# Mutating a minibinder against an Arcobacter DUF302 protein

The target is a DUF302 domain-containing protein from Arcobacter, possibly just one domain of it.

Target sequence: MQYMEMTTKSVQEVIDSLKEISPKYKFGIQHIHNITETLKSKGIELENECQIVDICNPIIAEKFLSEDMSLSIVMPCKISVYTQDGETIIAMNSLVQLVDDINPDLIEIAQEVQEQLLEIIDEIK

Starting binder sequence: SEAIRRAFADFEDAMRRQFDFFVDRVLHTLEQGGGEEAARRIERLVDSFLRRTAKDRAYFEERLRRLLAALQ

This is the structural model for those sequences.
């Protein structure tokens, strides 16, 4: 399950809005991976823009990992921001499904986190 | 019962967002112009919508099956 939203904002405008809005929900941006620039530095041209944002609430991360360290593979949460056909798209995998596939006992925490992430996305788009 | 309700709510939300995304992409395509190129883009959007909603349904069915099995 993957969530996708379209926006009239540019990729960079979405990234800037994420930086502004995410702290209000107690989420920090750990890294931003500019895939287009990385590929260009290696001599590979990508027609579209693509940036991947690693976003994390450290209190929630500790909550997951204190129960099950194997959940580290689904952390931090990733938000992809890219262009397609001249449109900017914001995409995120369902954290609920990712957690459900590994440890179903922790789905309620995943639902809470996913709801907050979707609220952030709805606010920035 | 609560877990089952949340599974239905998640599926409903996912489907609503998929439909809204699809409609927005179609409307934006039509704003850029008509003709064969717009028709091809809309055909791709339809195919993507059908594929994504099928995946959402498959996960919902799997999740529901597991919850029902746990009641036994």
């Amino acid at each position: 399950m993957q969530y996708m939203e379209m926006t009239t904002k540019s990729v960079q405008e979405v990234i800037d809005s994420l930086k502004e809005i995410s702290p209000k929900y107690k989420f920090g941006i750990q890294h931003i991976h500019n895939i287009t620039e990385t590929l260009k530095s290696k001599g590979i041209e990508l027609e579209n823009e693509c940036q991947i944002v690693d976003i994390c609430n450290p209190i929630i991360a500790e909550k997951f990992l204190s129960e099950d360290m194997s959940l580290s593979i689904v952390m931090p949460c990733k938000i992809s921001v890219y262009t397609q056909d001249g449109e900017t798209i914001i995409a995120m995998n369902s954290l609920v499904q990712l957690v459900d596939d590994i440890n179903p006992d922790l789905i309620e925490i995943a639902q809470e986190v996913q709801e907050q992430l979707l609220e952030i996305i709805d606010e920035i788009k | 019962s609560e877990a089952i309700r949340r599974a239905f709510a998640d599926f409903e939300d996912a489907m609503r967002r998929q439909f809204d995304f699809f409609v927005d992409r179609v409307l934006h395509t039509l704003e850029q112009g008509g003709g064969e190129e717009a028709a091809r883009r809309i055909e791709r959007l339809v195919d993507s919508f059908l594929r994504r909603t099928a995946k959402d349904r498959a996960y919902f069915e799997e999740r529901l099956r597991r919850l029902l099995a746990a009641l036994q």

All structures here are modeled, and every effect on binding is a prediction rather than a measurement.

## Round 1: D24E

How does D24E look for binding? Unremarkable, with predicted binding about the same. The binder's Asp24, in helix 1, rests against the target's Met6, and the longer glutamate does likewise with the same charge. The starting design remains the reference, the best design so far.

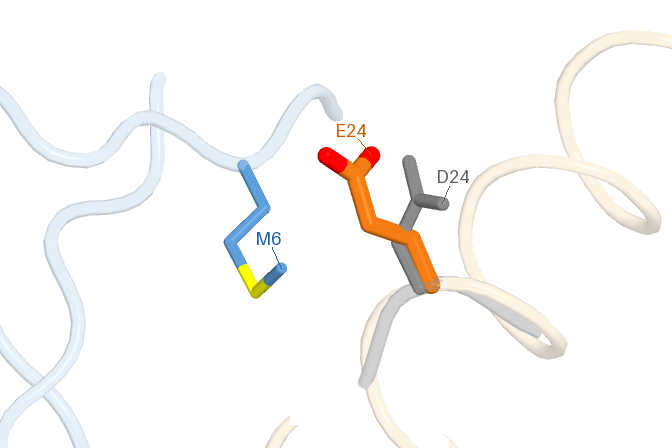
D24E beside the target's Met6, with the old side chain in gray, the new one in orange and target residues in blue. Each close-up shows one of several predicted models, with close polar atoms joined by dashes; the text follows the consensus of the predictions, so the two can differ.

## Round 2: L45Y

Does L45Y strengthen the binder's hold on the target? Yes, binding is predicted to strengthen. The binder's Leu45, in helix 2, has no steady target contact, whereas tyrosine hydrogen-bonds to the target's loop residue Asp85. That bond may outweigh the packing that the binder's Arg25 loses on target Met6 and Glu87. This variant becomes the reference.

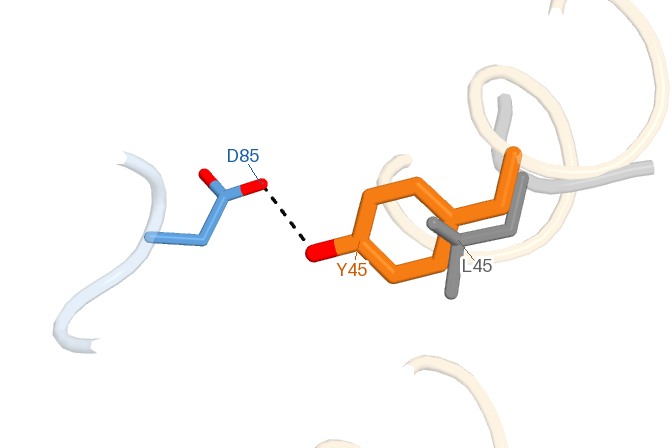
L45Y with the target's Asp85.

## Round 3: D24E

With Tyr45 in place, does D24E make this a better binder? No, it is predicted to be much the same. Either acid lies against the target's Met6. A salt bridge appears between binder Arg6 and target Glu115 without evident benefit, and the reference keeps Asp24.

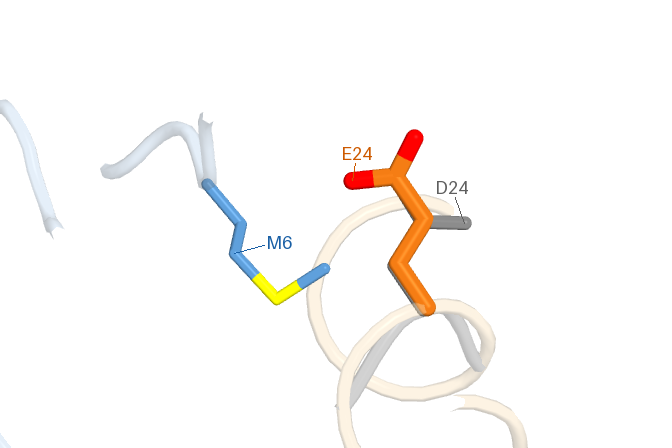
D24E and the target's Met6.

## Round 4: D56E

If the D56E variant were made, would it lose grip on the target? Yes, its predicted grip loosens sharply. In helix 2, glutamate keeps the aspartate's contact with target Met1 and adds a hydrogen bond to target Gln97. However, the binder's Ala14 and Tyr59 both lose Met1, suggesting that the extra length disturbs the surrounding fit. Asp56 stays.

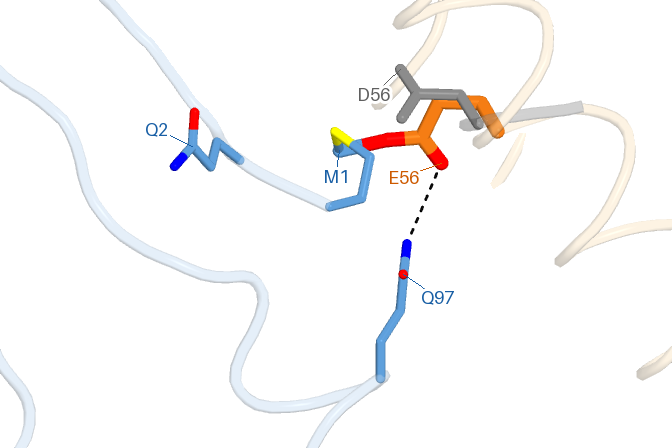
D56E among the target's Met1, Gln2 and Gln97.

## Round 5: Y45I

Does Y45I help or hurt? It hurts predicted binding. Isoleucine cannot make the tyrosine's hydrogen bond to target Asp85, and the binder's Arg44 also loses its salt bridge there. Like leucine, it finds no steady partner, which points to tyrosine's reach and hydroxyl as the useful features. Tyr45 stays.

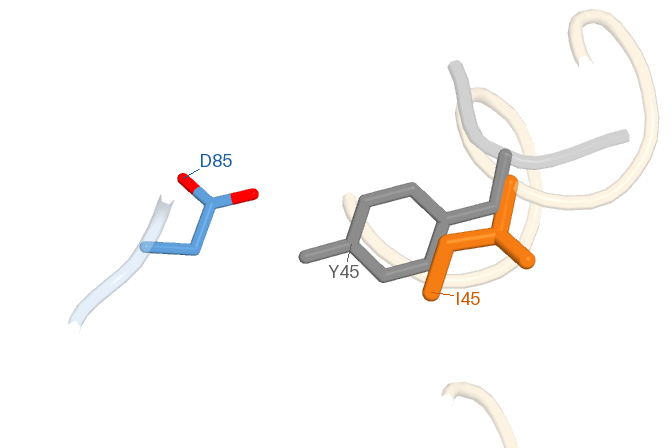
Y45I near the target's Asp85.

## Round 6: R25Y

What happens to binding when the binder carries R25Y? It probably deteriorates, according to the model. Arg25, in binder helix 1, hydrogen-bonds to target Gln84 and pairs with target Asp85. Tyrosine instead leans on target Met6, and the binder's Tyr45 loses its bond to Asp85. This acidic patch seems to prefer a positive charge, and Arg25 remains.

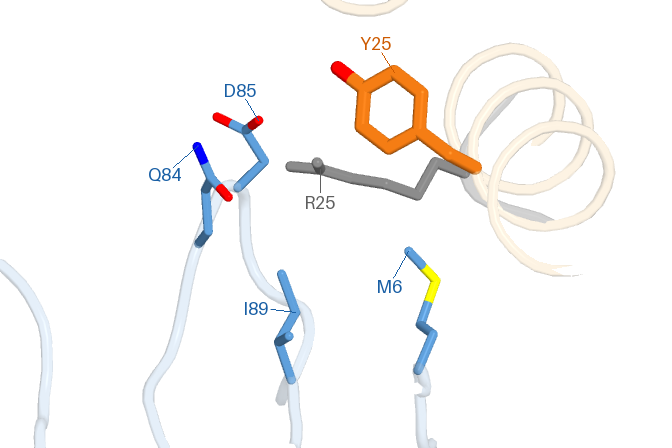
R25Y with the target's Met6, Gln84, Asp85 and Ile89.

## Round 7: A14F

How does A14F look for binding? Promising: predicted binding improves. The binder's small Ala14, in helix 1, touches only target Met1, while phenylalanine spreads across Met1, Gln2 and Tyr3 of the target's first strand. The binder's Phe11 also settles against Met1. The ring plausibly fills space that alanine leaves open, and this variant becomes the reference.

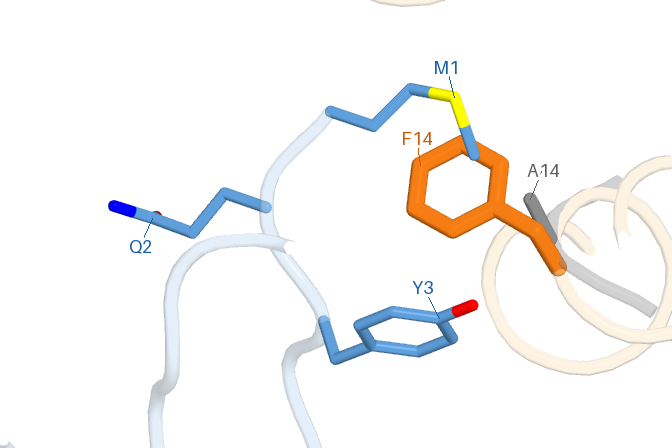
A14F beside the target's Met1, Gln2 and Tyr3.

## Round 8: F14K

Does F14K strengthen the binder's hold? No, computed binding gets weaker. Lysine still touches target Tyr3 and hydrogen-bonds to the backbone of target Gln2, but neither it nor the binder's Phe11 packs on Met1. A polar bond appears a poor trade for broad nonpolar contact, so Phe14 stays.

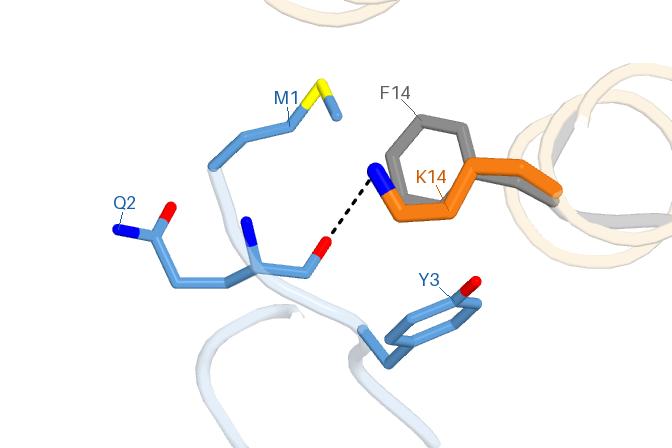
F14K with the target's Met1, Gln2 and Tyr3.

## Round 9: R17Y

Does R17Y make this a better binder? No, a far worse one in the prediction. The binder's Arg17, in helix 1, lies against target Tyr3 and Leu118 and forms salt bridges with target Glu5 and Asp122. Tyrosine touches the same residues and hydrogen-bonds to Asp122, but carries no charge. The lost salt bridges likely matter more than relief from the target's positive Lys125 nearby. Arg17 stays.

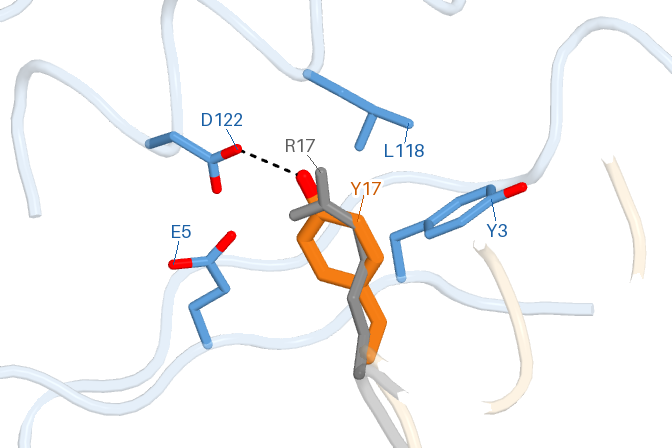
R17Y among the target's Tyr3, Glu5, Leu118 and Asp122.

## Round 10: F21K

Would the F21K variant lose grip on the target? Yes, its predicted grip loosens greatly. The binder's Phe21, in helix 1, covers the target's strand residues Met4, Glu5, Met6 and Ile89. The variant cannot be placed reliably, so its contacts are unknown, but a charge on this largely nonpolar patch is probably costly. Phe21 is retained.

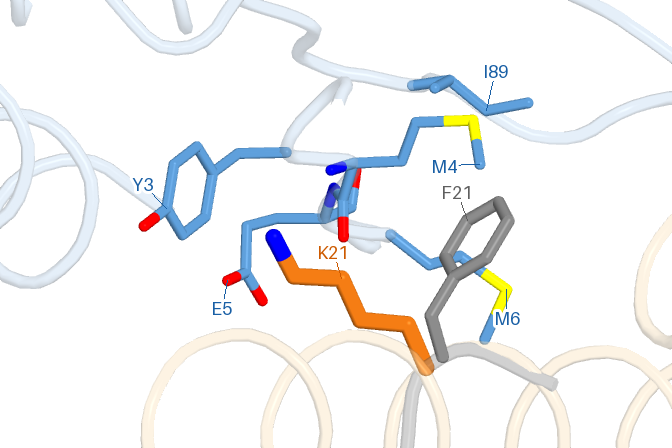
F21K, overlaid on the reference's pose, with the target's Met4, Glu5, Met6 and Ile89.

## Round 11: H28Q

Does H28Q help or hurt? Neither, as modeled. The binder's His28, in helix 1, touches and hydrogen-bonds to target Glu87. Glutamine, another hydrogen-bond donor, does both as well, so the ring seems dispensable. The reference keeps His28.

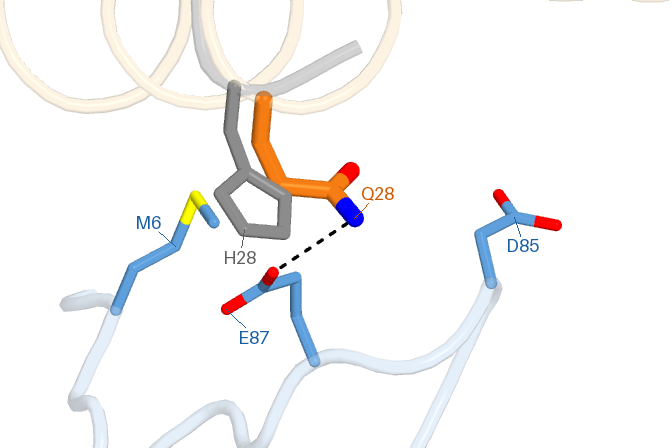
H28Q near the target's Met6, Asp85 and Glu87.

## Round 12: R66K

What happens to binding with R66K? It is predicted to deteriorate severely. The binder's Arg66, in helix 2, forms a salt bridge with target Asp100. Lysine keeps the charge, yet the variant has no trustworthy modeled pose. Arginine's longer reach and broader hydrogen-bonding tip may matter, though no contacts are available to confirm this. Arg66 stays.

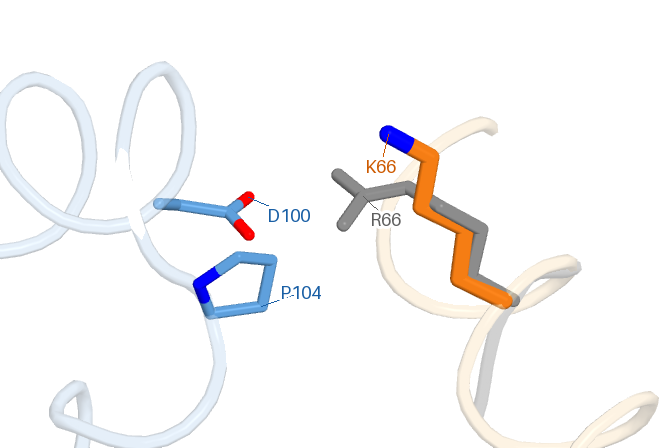
R66K, superimposed on the reference's pose, with the target's Asp100 and Pro104.

## Round 13: R41N

How does R41N look for binding? Very poor, with a large predicted decline. The binder's Arg41, in helix 2, lies against target Asp85 and forms a salt bridge with it. Asparagine makes no lasting target contact, presumably because it is short and neutral. Arg41 remains.

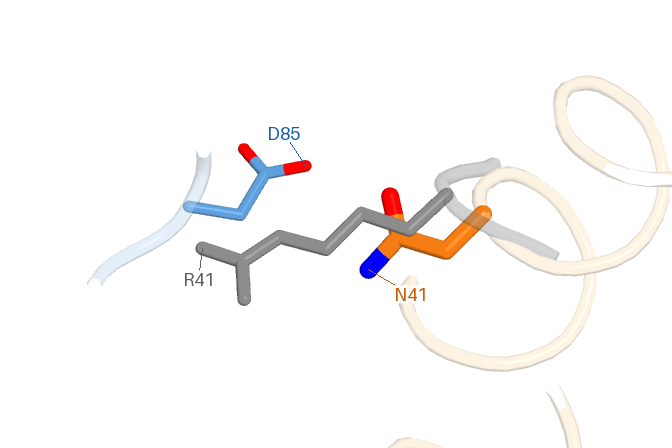
R41N and the target's Asp85.

## Round 14: F21W and R25F

Do F21W and R25F together strengthen the hold? No, predicted binding gets much weaker. Tryptophan covers the same target residues as the binder's Phe21. Phenylalanine at 25 trades the arginine's bonds to target Gln84 and Asp85 for contact with Met6, and binder Arg44 loses its bridge to Asp85. This resembles R25Y, but the mutations' shares cannot be separated. Neither is kept.

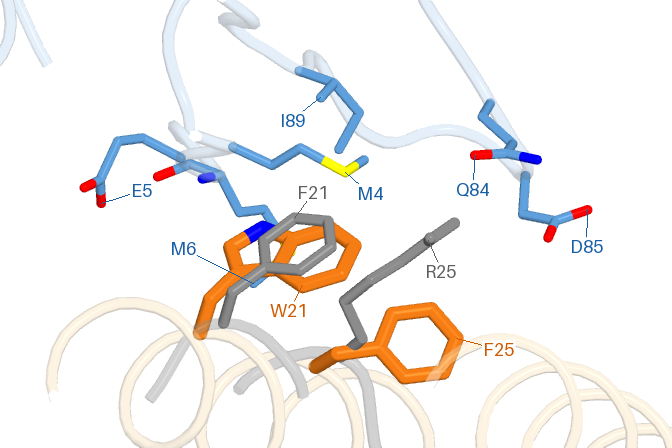
F21W and R25F with the target's Met4, Glu5, Met6, Gln84, Asp85 and Ile89.

## Round 15: R63D

Does R63D make this a better binder? No, the model makes it far worse. The binder's Arg63, in helix 2, only grazes target Val96, Asp100, Ile107 and Gln111. Aspartate puts a negative charge close to Asp100, so repulsion is a likely cause. Even a lightly contacting position can matter, and Arg63 stays.

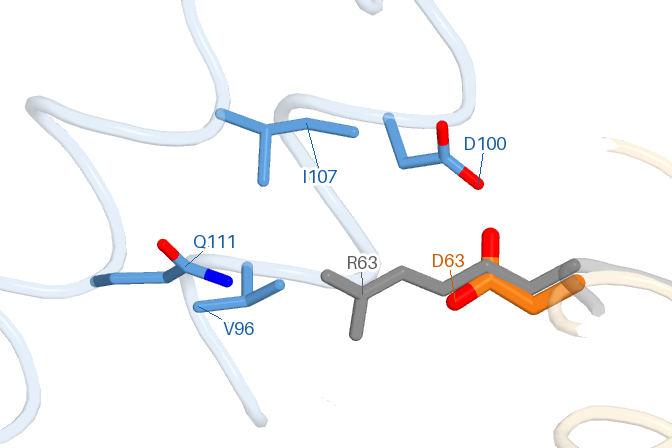
R63D near the target's Val96, Asp100, Ile107 and Gln111.

## Round 16: F14N

Would the F14N variant lose grip? Yes, its grip is expected to loosen. Asparagine retains target Met1 and Tyr3 but gives up Gln2, and the binder's Phe11 again comes away from Met1. Alongside alanine and lysine, this suggests the site favors a large nonpolar face. The reference keeps Phe14.

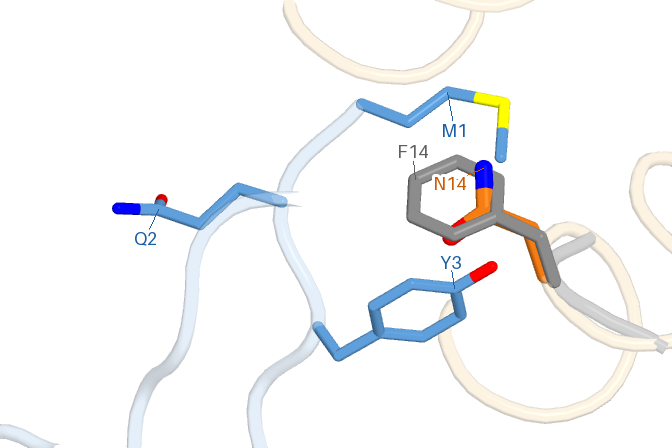
F14N beside the target's Met1, Gln2 and Tyr3.

## Round 17: D10E and V26I

Do D10E and V26I, both in binder helix 1, help or hurt? They help predicted binding. Glutamate preserves the aspartate's hydrogen bond to target Gln111 and also reaches target Val96. Neither valine nor isoleucine at 26 steadily touches the target.

Elsewhere, binder Phe22 meets target Met4, while binder Arg25 and Asp56 hydrogen-bond to the backbones of target Gln84 and Met1, respectively. Longer reach or altered packing within the binder could contribute, but neither mutation is tested alone. Both enter the reference.

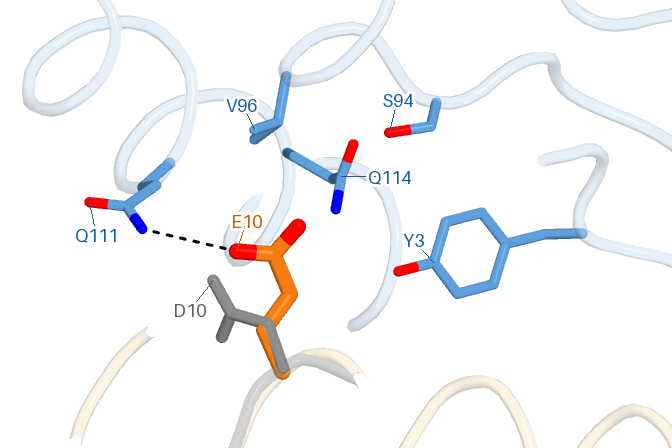
D10E with the target's Tyr3, Ser94, Val96, Gln111 and Gln114.

## Round 18: R6A and R25Y

What happens when the binder carries R6A and R25Y? Modeled binding probably deteriorates. In helix 1, Arg6 lies against target Gln111 and pairs with target Glu115, whereas alanine merely brushes Gln111. Tyrosine at 25 touches target Met6 and hydrogen-bonds to Asp85, but forfeits the arginine's bonds to Gln84 and salt bridges to Asp85 and Glu87. R25Y alone was already unfavorable, so the cost of R6A is uncertain. Both arginines stay.

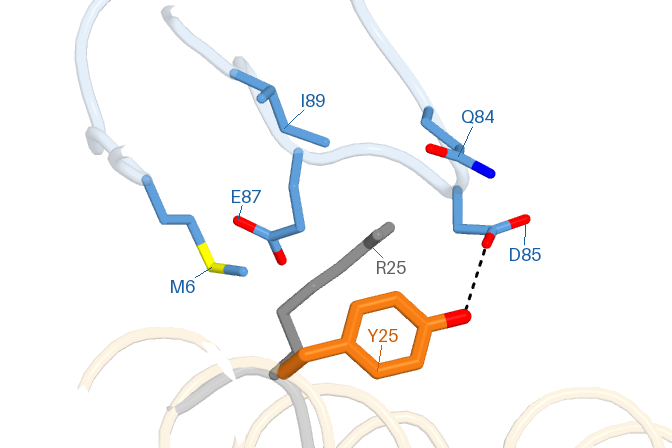
R25Y among the target's Met6, Gln84, Asp85, Glu87 and Ile89.

## Round 19: Y59F

How does Y59F look for binding? Poor: predicted binding declines. The binder's Tyr59, in helix 2, packs against target Met1, Gln97 and Asp100 and hydrogen-bonds to Asp100. Phenylalanine keeps Met1 and Gln97 but loses Asp100, and binder Glu10 slips off target Val96. Only the hydroxyl is removed, which suggests its bond matters. Tyr59 stays.

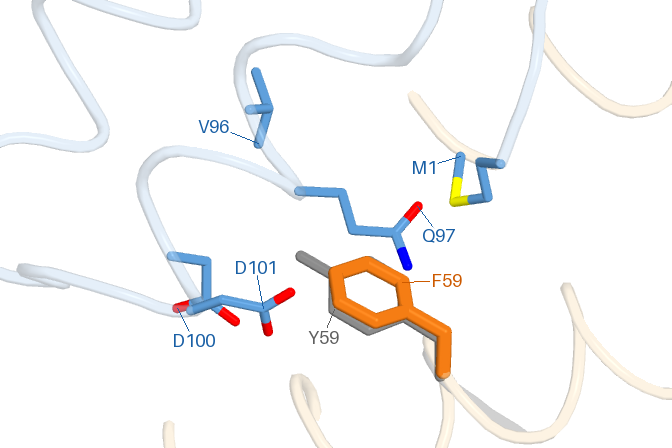
Y59F with the target's Met1, Val96, Gln97, Asp100 and Asp101.

## The resulting design

The best design comes from round 17 and carries D10E, A14F, V26I and L45Y. It is predicted to bind far better than the start, with a confidently modeled interface.

Final binder sequence: SEAIRRAFAEFEDFMRRQFDFFVDRILHTLEQGGGEEAARRIERYVDSFLRRTAKDRAYFEERLRRLLAALQ

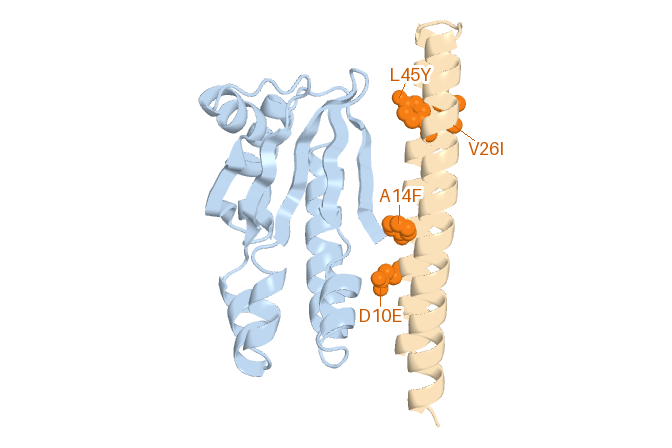
The final complex, with the target in pale blue, the binder in pale orange and side chains that differ from the start as orange spheres.

## What this target wants from a binder

The predictions favor phenylalanines at binder positions 14 and 21, covering the target's first strand from Met1 to Met6 and the neighboring Ile89.

Around them, the models favor arginines facing the target's acids: binder Arg17 at Glu5 and Asp122, Arg25 and Arg41 at Asp85, and Arg66 at Asp100. Binder Tyr45 and Tyr59 add hydrogen bonds to target Asp85 and Asp100, respectively. Binder Glu10 and Ile26 are favored as a pair, while position 24 tolerates either acid and position 28 accepts glutamine.

The predictions argue against lysine at binder positions 14 and 21, a small side chain at 14, neutral replacements for those arginines, and an acid at 63. Even the conservative D56E, R66K and Y59F weaken predicted binding, so reach and hydrogen-bonding geometry appear to count alongside charge.